The target was a nucleotidyltransferase family protein from Actinomycetota, shown here as a sequence that may be one domain of it. The binder was a nanobody of 121 residues, altered in steps, each made on the best design so far. All structures and effects described here were computed by a structure prediction model, and none has been confirmed by experiment. Numbering runs sequentially along each chain as shown, not by an antibody scheme.

Target sequence: MSDCRAVRLAALLRAGGARFEVVGGTARHLAGDPRVPRDLDVAVRPDDVEALAVALGGVGAVLDPARARRLRVLRVDTAYGPLDVFVGAA

Starting nanobody sequence: QVQLVESGGGLVQAGGSLRLSCAASGFTISNYPMAWYRQAPGKEREWVAAINNDGRYTRYADSVKGRFTISRDNAKNTVYLQMNSLKPEDTAVYYCNVLLVPPDGDIEDYWGQGTQVTVSA

The two are predicted to dock like this:
């Protein structure tokens, strides 16, 4: 039931050294909601954006840390599914 | 053609309220996070609020927390910004955006004209 694309992507990024909070539909799914989310939503601290960018590089995706901090919200498409990144307030 | 059209701006006295709309066409917003930004004369564009694809996760800049509310109506393909207790420092052009940033693309190519909000003392 919970072996969904978004959960697998979160696990890959954590294995690559990223630190983040899962939010949105994936967080609800992990808490028992049976609806399978189509994308992974993460909240990340500004200081953790570089580690996320490195982990994304490990799965073939690109995230520019300066752009992420400036825009505070980004969509990144990966081979393992779409990722929405919410960067915390400075 | 992908299009985002901001509306609902205007001139309002301090303490007043405005509701901005961002109507999307050419794509379905329900698959994407959305955000509002603003730019005052002579300043860089700054982030104001963000909302995830189903509307249940929201974030706000500290300067607007408790006063502004972002929401979305995916059936109408529209994002809103309810602005209450407006202050002169909220004066700016307000923009919404669909947050697709290509790996090496320039998001600056995706901004619309925005909607002007002017808050008088």
């Amino acid at each position: 039931m919970s072996d969904c694309r978004a959960v697998r992507l979160a696990a890959l990024l954590r294995a690559g050294g990223a630190r983040f909070e899962v939010v949105g539909g994936t967080a609800r799914h992990l808490a028992g909601d049976p609806r399978v989310p189509r994308d992974l939503d993460v909240a990340v601290r500004p200081d953790d954006v570089e580690a996320l960018a490195v982990a994304l590089g490990g799965v073939g995706a690109v995230l520019d840390p300066a752009r992420a901090r400036r825009l505070r919200v980004l969509r990144v498409d990966t081979a393992y599914g779409p990722l929405d990144v919410f960067v915390g307030a400075a | 053609q992908v299009q985002l059209v901001e509306s609902g701006g205007g001139l309002v006295q301090a303490g007043g309220s405005l509701r901005l709309s961002c109507a999307a066409s050419g794509f379905t917003i329900s698959n994407y996070p959305m955000a509002w930004y603003r730019q005052a004369p002579g300043k860089e564009r700054e982030w104001v609020a963000a909302i995830n694809n189903d509307g249940r996760y929201t974030r706000y800049a500290d300067s607007v927390k408790g006063r502004f509310t972002i929401s979305r109506d995916n059936a109408k393909n529209t994002v809103y910004l309810q602005m209450n207790s407006l202050k002169p420092e909220d004066t700016a052009v307000y923009y919404c955006n669909v947050l697709l940033v290509p790996p090496d693309g320039d998001i600056e190519d995706y901004w619309g004209q925005g909607t002007q909000v002017t808050v008088s003392a």

In the starting model, the nanobody lay against the target strand running from Val73 to Asp77, the neighbouring strand residues Asp84 and Phe86, and a helix carrying Arg67, Arg70 and Leu71. In CDR1, Pro33 of the binder packed on target Val73, Asp84 and Phe86. In CDR2, Asn52 hydrogen-bonded to Asp41, Asn53 to Asp39, and Asp54 formed a salt bridge with Arg28. In CDR3, Leu99 shared a backbone-to-backbone hydrogen bond with Arg75, while Glu108 paired with Arg70. Framework residues Tyr37 and Trp111 rested on Leu71.

The first step was Pro102Leu, in CDR3 of the binder. Pro102 had no steady contact with the target. Annotation for Pro102Leu: predicted to be strongly affinity-reducing. The starting design therefore remained the best design so far. The model could not place Leu102 with confidence, so no new contacts could be read. Proline restricts the backbone more than leucine does, so the harm may have come through the shape of the loop.

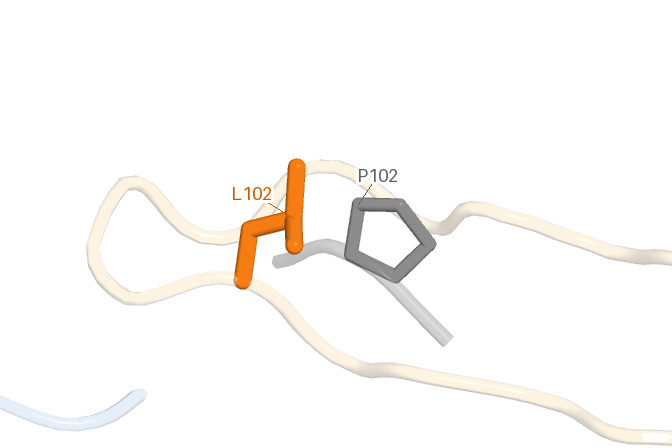
Close-up of Pro102Leu, with the old side chain in gray and the new one in orange; target residues would be blue, but none is close enough to be drawn. In every panel, a dashed line is a polar contact in that particular model; the text follows the consensus of the predictions, so the two can differ.

The second step combined Asn31Arg + Asn52His. Asn31, in CDR1, had hydrogen-bonded to target Arg38, and its backbone had done the same with Arg75. Asn52, in CDR2, had hydrogen-bonded to Asp41 and packed on Phe86. Re: Asn31Arg + Asn52His on this binder, the prediction was much looser binding, and the pair was dropped. Neither new side chain was placed reliably. Arginine at 31 would probably have brought positive charge towards Arg38 and Arg75, but the two substitutions were not separated.

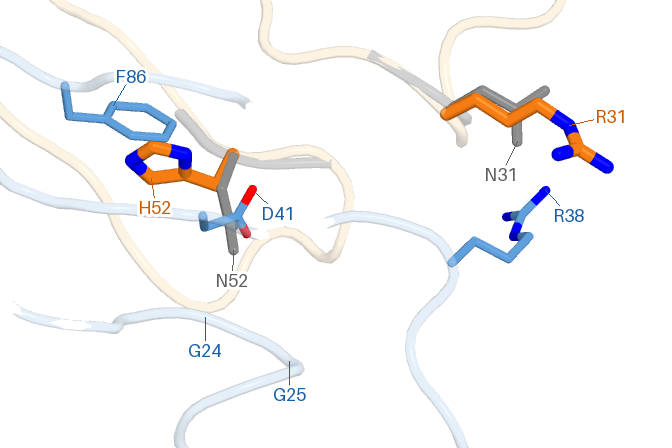
Close-up of Asn31Arg + Asn52His, laid onto the earlier design's pose, with target residues Gly24, Gly25, Arg38, Asp41 and Phe86.

The third step changed position 52 alone, as Asn52Ile. The asparagine still held its hydrogen bond to target Asp41 and its packing on Phe86. Carrying Asn52Ile, the binder was predicted to attach to the target far less firmly, so the starting design was kept. The model gave no dependable position for Ile52. The likely reason is polarity: isoleucine's side chain cannot hydrogen-bond to Asp41.

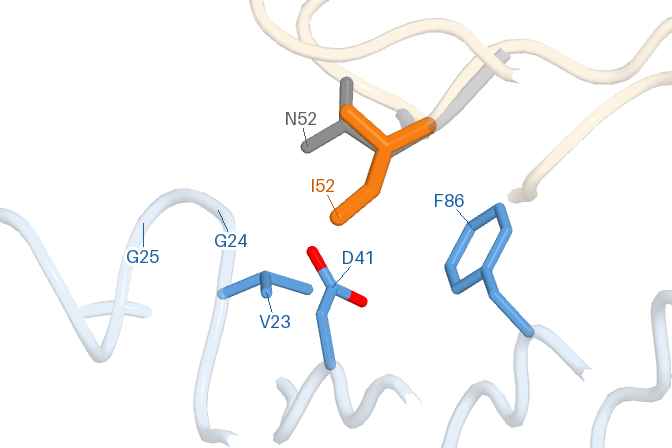
Close-up of Asn52Ile, laid onto the earlier design's pose, with target residues Val23, Gly24, Gly25, Asp41 and Phe86.

The fourth step joined Tyr32Val + Tyr57Trp + Arg59Lys. Tyr32, in CDR1, had packed on target Arg75. Tyr57, in CDR2, had packed on Val23 and Phe86, and nearby Arg59 had made only slight contact with Gly88 and Ala89. Annotation for Tyr32Val + Tyr57Trp + Arg59Lys: strongly affinity-reducing, as modelled. The combination was not carried forward. With all three new residues poorly placed, the loss could not be assigned to any one of them. Valine is smaller than tyrosine and not aromatic, which may have weakened the cover over Arg75.

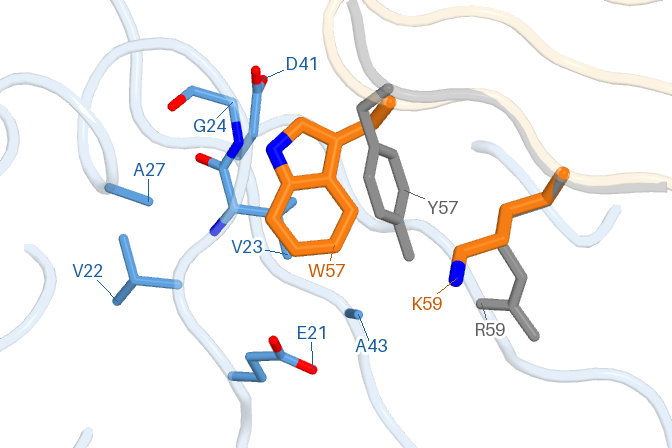
Close-up of Tyr57Trp + Arg59Lys, laid onto the earlier design's pose, with target residues Glu21, Val22, Val23, Gly24, Ala27, Asp41 and Ala43.

The fifth step was Leu100Ile, in CDR3, where the leucine had packed on target Arg75. Re: Leu100Ile on this binder, the prediction was tighter binding, and this became the best design so far. Ile100 still packed on Arg75. Elsewhere, Ala35 of the binder now packed on Val73, and Leu99 exchanged its contact with Val73 for one with Arg67. Leucine and isoleucine are equal in size and both nonpolar, so the gain may reflect side-chain shape, though the contacts do not settle it.

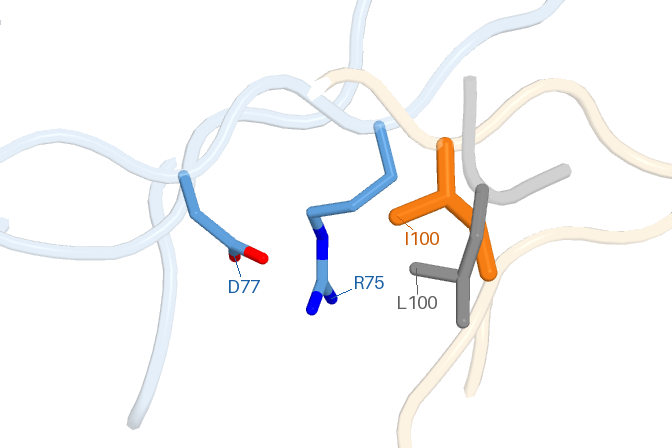
Close-up of Leu100Ile, with target residues Arg75 and Asp77.

The sixth step brought together Pro33Ala + Asn53Phe + Arg56Lys. Pro33 had packed on target Val73, Asp84 and Phe86, and Asn53 had hydrogen-bonded to Asp39. Arg56 had packed on Arg28 despite lying near the like charges of Arg28 and Arg35. Carrying Pro33Ala + Asn53Phe + Arg56Lys, the binder was expected to attach to the target far less firmly, and the Leu100Ile design stood. No trustworthy placement emerged for the new residues. Phenylalanine cannot replace the side-chain hydrogen bond to Asp39, a plausible part of the loss, but the three effects remained entangled.

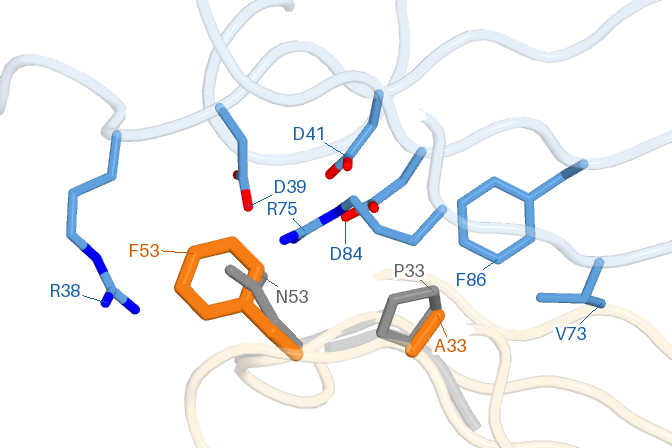
Close-up of Pro33Ala + Asn53Phe, laid onto the earlier design's pose, with target residues Arg38, Asp39, Asp41, Val73, Arg75, Asp84 and Phe86.

The seventh step paired Leu99Ala + Pro103Thr, both in CDR3. Leu99 had packed on target Arg67, Leu71 and Leu74 and shared a backbone-to-backbone hydrogen bond with Arg75. Pro103 had packed on Asp77. Annotation for Leu99Ala + Pro103Thr: affinity-enhancing, by prediction. The pair was carried forward. Ala99 kept the backbone bond and the contact with Leu74, while Thr103 hydrogen-bonded to the backbone of Asp77. That new polar contact may have helped, but the share due to each substitution is unknown.

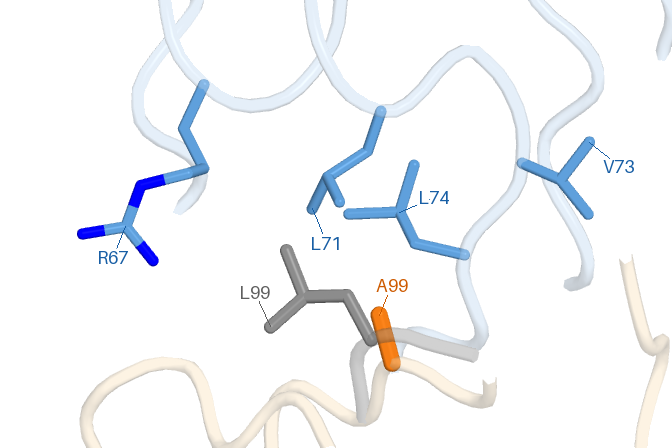
Close-up of Leu99Ala, with target residues Arg67, Leu71, Val73 and Leu74.

The eighth step made Pro33Arg + Ala99Phe + Ile100Trp. Pro33 had packed on target Val73, Asp84 and Phe86; Ala99 had packed on Leu74 and shared its backbone bond with Arg75; and Ile100 had packed on Arg75. Re: Pro33Arg + Ala99Phe + Ile100Trp on this binder, the prediction was far looser binding, so the design from step seven was retained. Yet Arg33 gained a salt bridge with Asp84, Phe99 kept the backbone bond and packed on Leu71, and Trp100 still packed on Arg75. Asn52 lost its packing on Phe86. The contact list does not explain so large a drop; the added bulk of three larger side chains is one possibility.

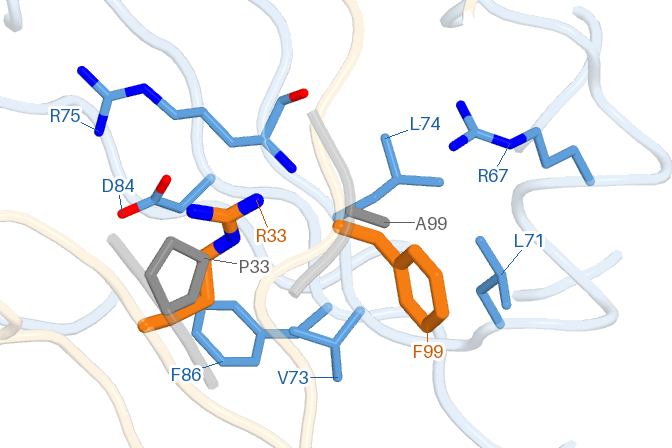
Close-up of Pro33Arg + Ala99Phe, with target residues Arg67, Leu71, Val73, Leu74, Arg75, Asp84 and Phe86.

The ninth step combined Ala35Gly + Asn53His + Thr103Val. Ala35, in CDR1, had packed on target Val73, Asn53 had hydrogen-bonded to Asp39, and Thr103 had hydrogen-bonded to the backbone of Asp77. Carrying Ala35Gly + Asn53His + Thr103Val, the binder was predicted to attach to the target more firmly, and it became the best design so far. His53 kept the hydrogen bond to Asp39 and also packed on it. Val103 gave up its predecessor's hydrogen bond but packed on Asp77 and Thr78, while Gly35 made only marginal contact with Val73. New backbone hydrogen bonds joined Ser30 to Arg38 and Asp104 to Gly60. The larger histidine may have covered Asp39 better, but no substitution was isolated.

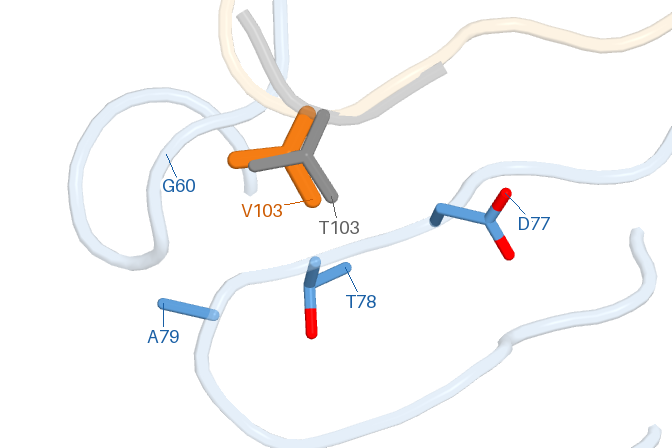
Close-up of Thr103Val, with target residues Gly60, Asp77, Thr78 and Ala79.

The tenth step was Ala50Lys + Ile100Phe + Asp104Gly. Ala50, in CDR2, had packed on target Val73 and Phe86, Ile100 on Arg75, and Asp104 had shared a backbone-to-backbone hydrogen bond with Gly60. Annotation for Ala50Lys + Ile100Phe + Asp104Gly: affinity-reducing, as computed. The step-nine design remained in place. Lys50 hydrogen-bonded to the backbones of Arg72 and Val87 and kept the older packing, and Phe100 stayed on Arg75, but Gly104 had no steady contact. Losing the bond to Gly60 may have contributed, as glycine makes a loop more flexible.

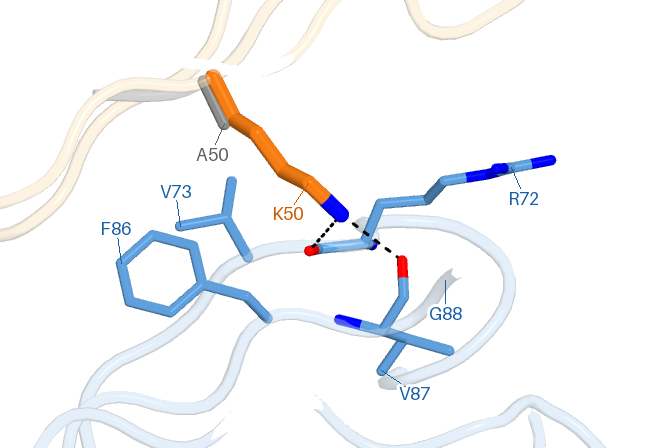
Close-up of Ala50Lys, with target residues Arg72, Val73, Phe86, Val87 and Gly88.

The eleventh step joined Asn97Asp + Asp109Leu in CDR3. Asn97 had only grazed target Leu71, whereas Asp109 had formed a salt bridge with Arg67. Re: Asn97Asp + Asp109Leu on this binder, the prediction was much looser binding, and neither was kept. The new residues could not be located with confidence. Leucine carries no charge to pair with Arg67, a probable cause, although Asn97Asp was not tested separately.

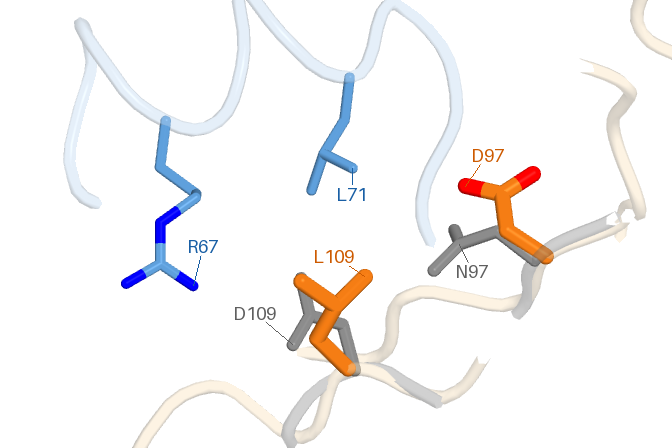
Close-up of Asn97Asp + Asp109Leu, laid onto the earlier design's pose, with target residues Arg67 and Leu71.

The twelfth step paired Ala50Trp + Ile107Val. Ala50 had packed on target Val73 and Phe86, and Ile107, in CDR3, on Arg67. Carrying Ala50Trp + Ile107Val, the binder was modelled as attaching to the target far less firmly, so the step-nine design was kept. Its new contacts were too uncertain to interpret. Tryptophan is far bulkier than alanine and may not have fitted between the binder and the target strands, but the pair was not separated.

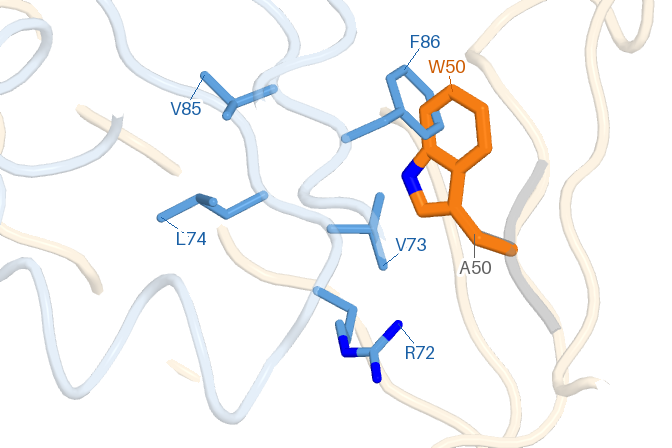
Close-up of Ala50Trp, laid onto the earlier design's pose, with target residues Arg72, Val73, Leu74, Val85 and Phe86.

The thirteenth step was Tyr32Ile + Pro33Ala. Tyr32 had packed on target Arg75, and Pro33 on Val73, Arg75, Asp84 and Phe86. Annotation for Tyr32Ile + Pro33Ala: affinity-neutral, by prediction. The best design so far did not change. Ile32 made only faint contact with Arg75, and Ala33 kept only Asp84. His53 moved its hydrogen bonding from Asp39 to Asp84, and Asp54 lost its salt bridge with Arg28. The new bonds to Asp84 may have offset some of these losses.

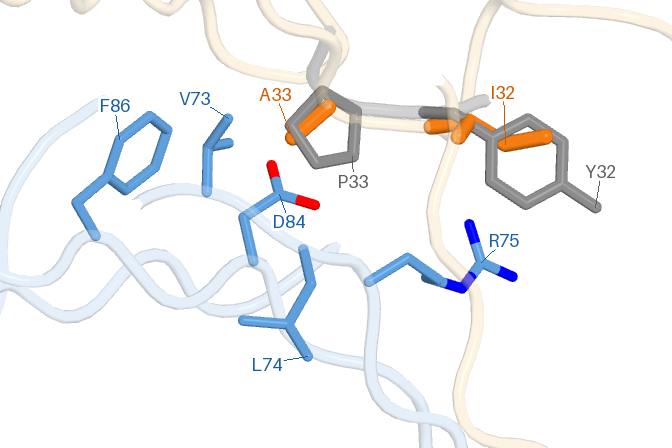
Close-up of Tyr32Ile + Pro33Ala, with target residues Val73, Leu74, Arg75, Asp84 and Phe86.

The fourteenth step made Asn31Pro + Gly35His + Gly105Met. The backbone of Asn31 had hydrogen-bonded to target Arg75, Gly35 had lain at the edge of Val73, and Gly105 had no steady contact. Re: Asn31Pro + Gly35His + Gly105Met on this binder, the prediction was far looser binding, and the combination was set aside. None of the three was placed securely. Proline lacks the backbone hydrogen that other residues have and is more rigid, so it may have disturbed CDR1, but the other two changes could equally have mattered.

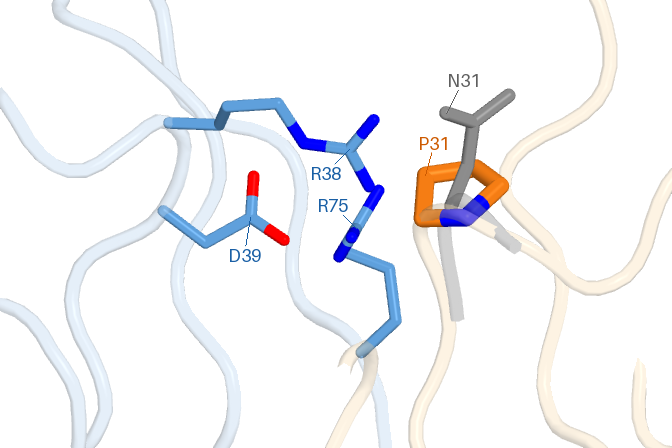
Close-up of Asn31Pro, laid onto the earlier design's pose, with target residues Arg38, Asp39 and Arg75.

The fifteenth step combined Asn31Asp + Met34Ile in CDR1. Asn31 had its backbone hydrogen bond to target Arg75, and Met34 made marginal contact with Val73. Carrying Asn31Asp + Met34Ile, the binder was predicted to attach to the target with equal firmness, so the step-nine design stayed. Asp31 kept the backbone bond and added a salt bridge with Arg38, while Ile34 touched Val73 as lightly as before. The opposite charges suited each other, yet the extra contact brought no predicted gain, and the contacts do not show why.

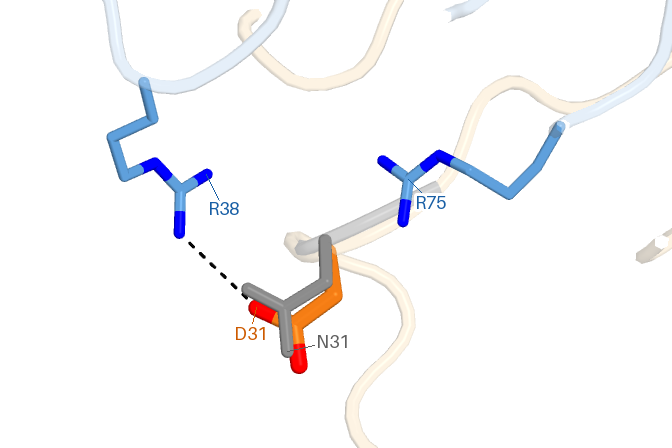
Close-up of Asn31Asp, with target residues Arg38 and Arg75.

The sixteenth step was Pro33Asn alone. The proline had packed on target Val73, Arg75, Asp84 and Phe86. Annotation for Pro33Asn: strongly affinity-reducing, as predicted. Proline was retained. Asn33 gained hydrogen bonds to Asp84 and to the backbone of Leu74, but its packing on Arg75 disappeared. Elsewhere, Ile100 lost its contact with Arg75 and Asp104 its backbone bond with Gly60. A polar side chain probably suited this partly nonpolar site less well, despite its new hydrogen bonds.

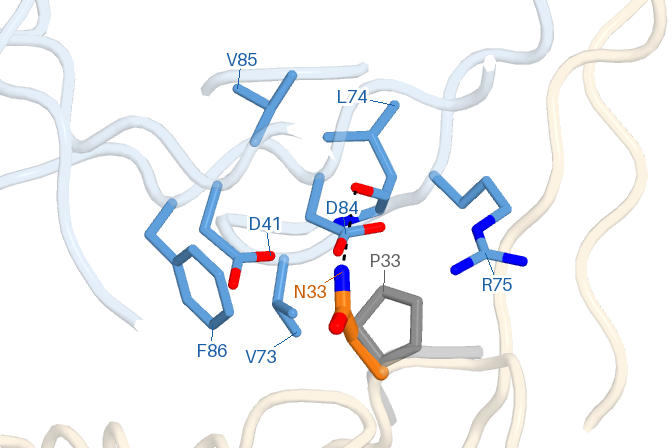
Close-up of Pro33Asn, with target residues Asp41, Val73, Leu74, Arg75, Asp84, Val85 and Phe86.

The seventeenth step tested Pro33Tyr at the same position, where proline still packed on target Val73, Arg75, Asp84 and Phe86. Re: Pro33Tyr on this binder, the prediction was much looser binding, and proline again remained. Tyr33 had no reliable placement. Its much larger side chain was probably too big for the space proline had filled.

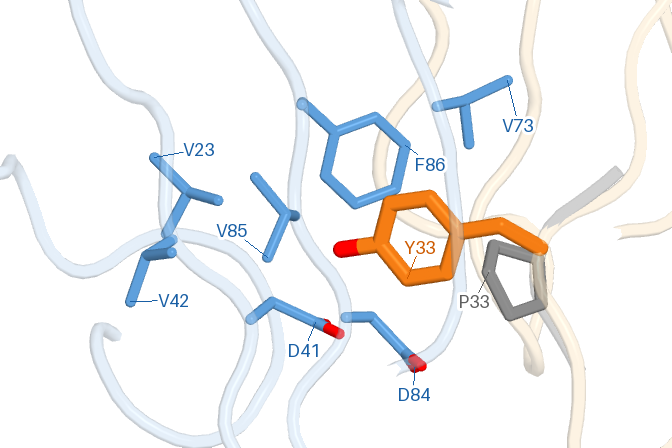
Close-up of Pro33Tyr, laid onto the earlier design's pose, with target residues Val23, Asp41, Val42, Val73, Asp84, Val85 and Phe86.

The eighteenth step was Ala50Val, with the alanine packed on target Val73 and Phe86. Carrying Ala50Val, the binder was predicted to attach to the target less firmly, and alanine was kept. Val50 packed on the same two residues, but the backbone hydrogen bond from Ser30 to Arg38 was lost. Even this modest increase in size may have shifted the binder slightly.

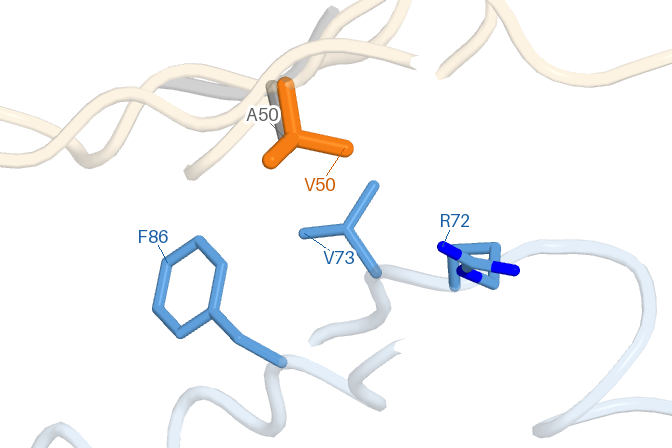
Close-up of Ala50Val, with target residues Arg72, Val73 and Phe86.

The best design overall was therefore the one from step nine. It carried Ala35Gly, Asn53His, Leu99Ala, Leu100Ile and Pro103Val relative to the start, and it was predicted to bind far better than the starting design.

Final nanobody sequence: QVQLVESGGGLVQAGGSLRLSCAASGFTISNYPMGWYRQAPGKEREWVAAINHDGRYTRYADSVKGRFTISRDNAKNTVYLQMNSLKPEDTAVYYCNVAIVPVDGDIEDYWGQGTQVTVSA

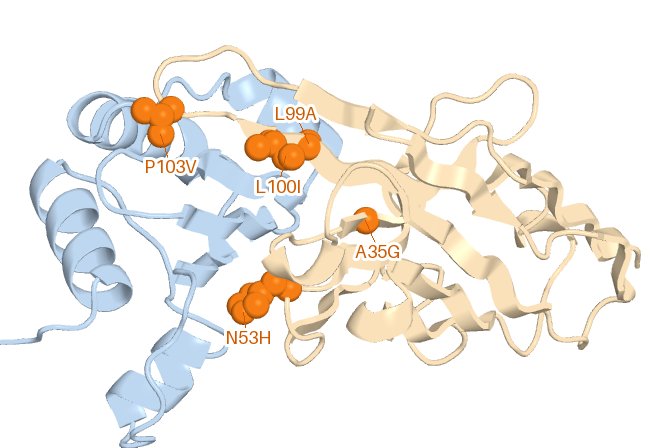
The whole final complex, with the target in pale blue, the binder in pale orange, and the side chains that differ from the start shown as orange spheres.

Taken together, the predictions favored a binder that lies closely along the target strand from Val73 to Asp77 and answers the charged residues around it. Position 33 was best served by proline. Asparagine and tyrosine each failed there alone, and arginine failed in company; alanine was tolerated once, beside Tyr32Ile, but not in another combination. Position 50 called for a small side chain: valine alone was worse, and lysine and tryptophan appeared only in losing combinations. At position 52, asparagine was favored for its hydrogen bond to Asp41, and nonpolar isoleucine was to be avoided.

In CDR3, isoleucine at 100 was the one gain isolated to a single substitution. Alanine at 99 and valine at 103 arrived in winning combinations, so their separate worth is less certain, as is that of histidine at 53 facing Asp39. An acid at 109 suited Arg67, and Asp54 matched Arg28, though Asp54 itself was never varied. Proline at 102 also deserved keeping despite touching nothing steadily. The predictions gave little support to adding bulk against the strand, or to counting contacts alone: new salt bridges and hydrogen bonds appeared in several designs that did not improve.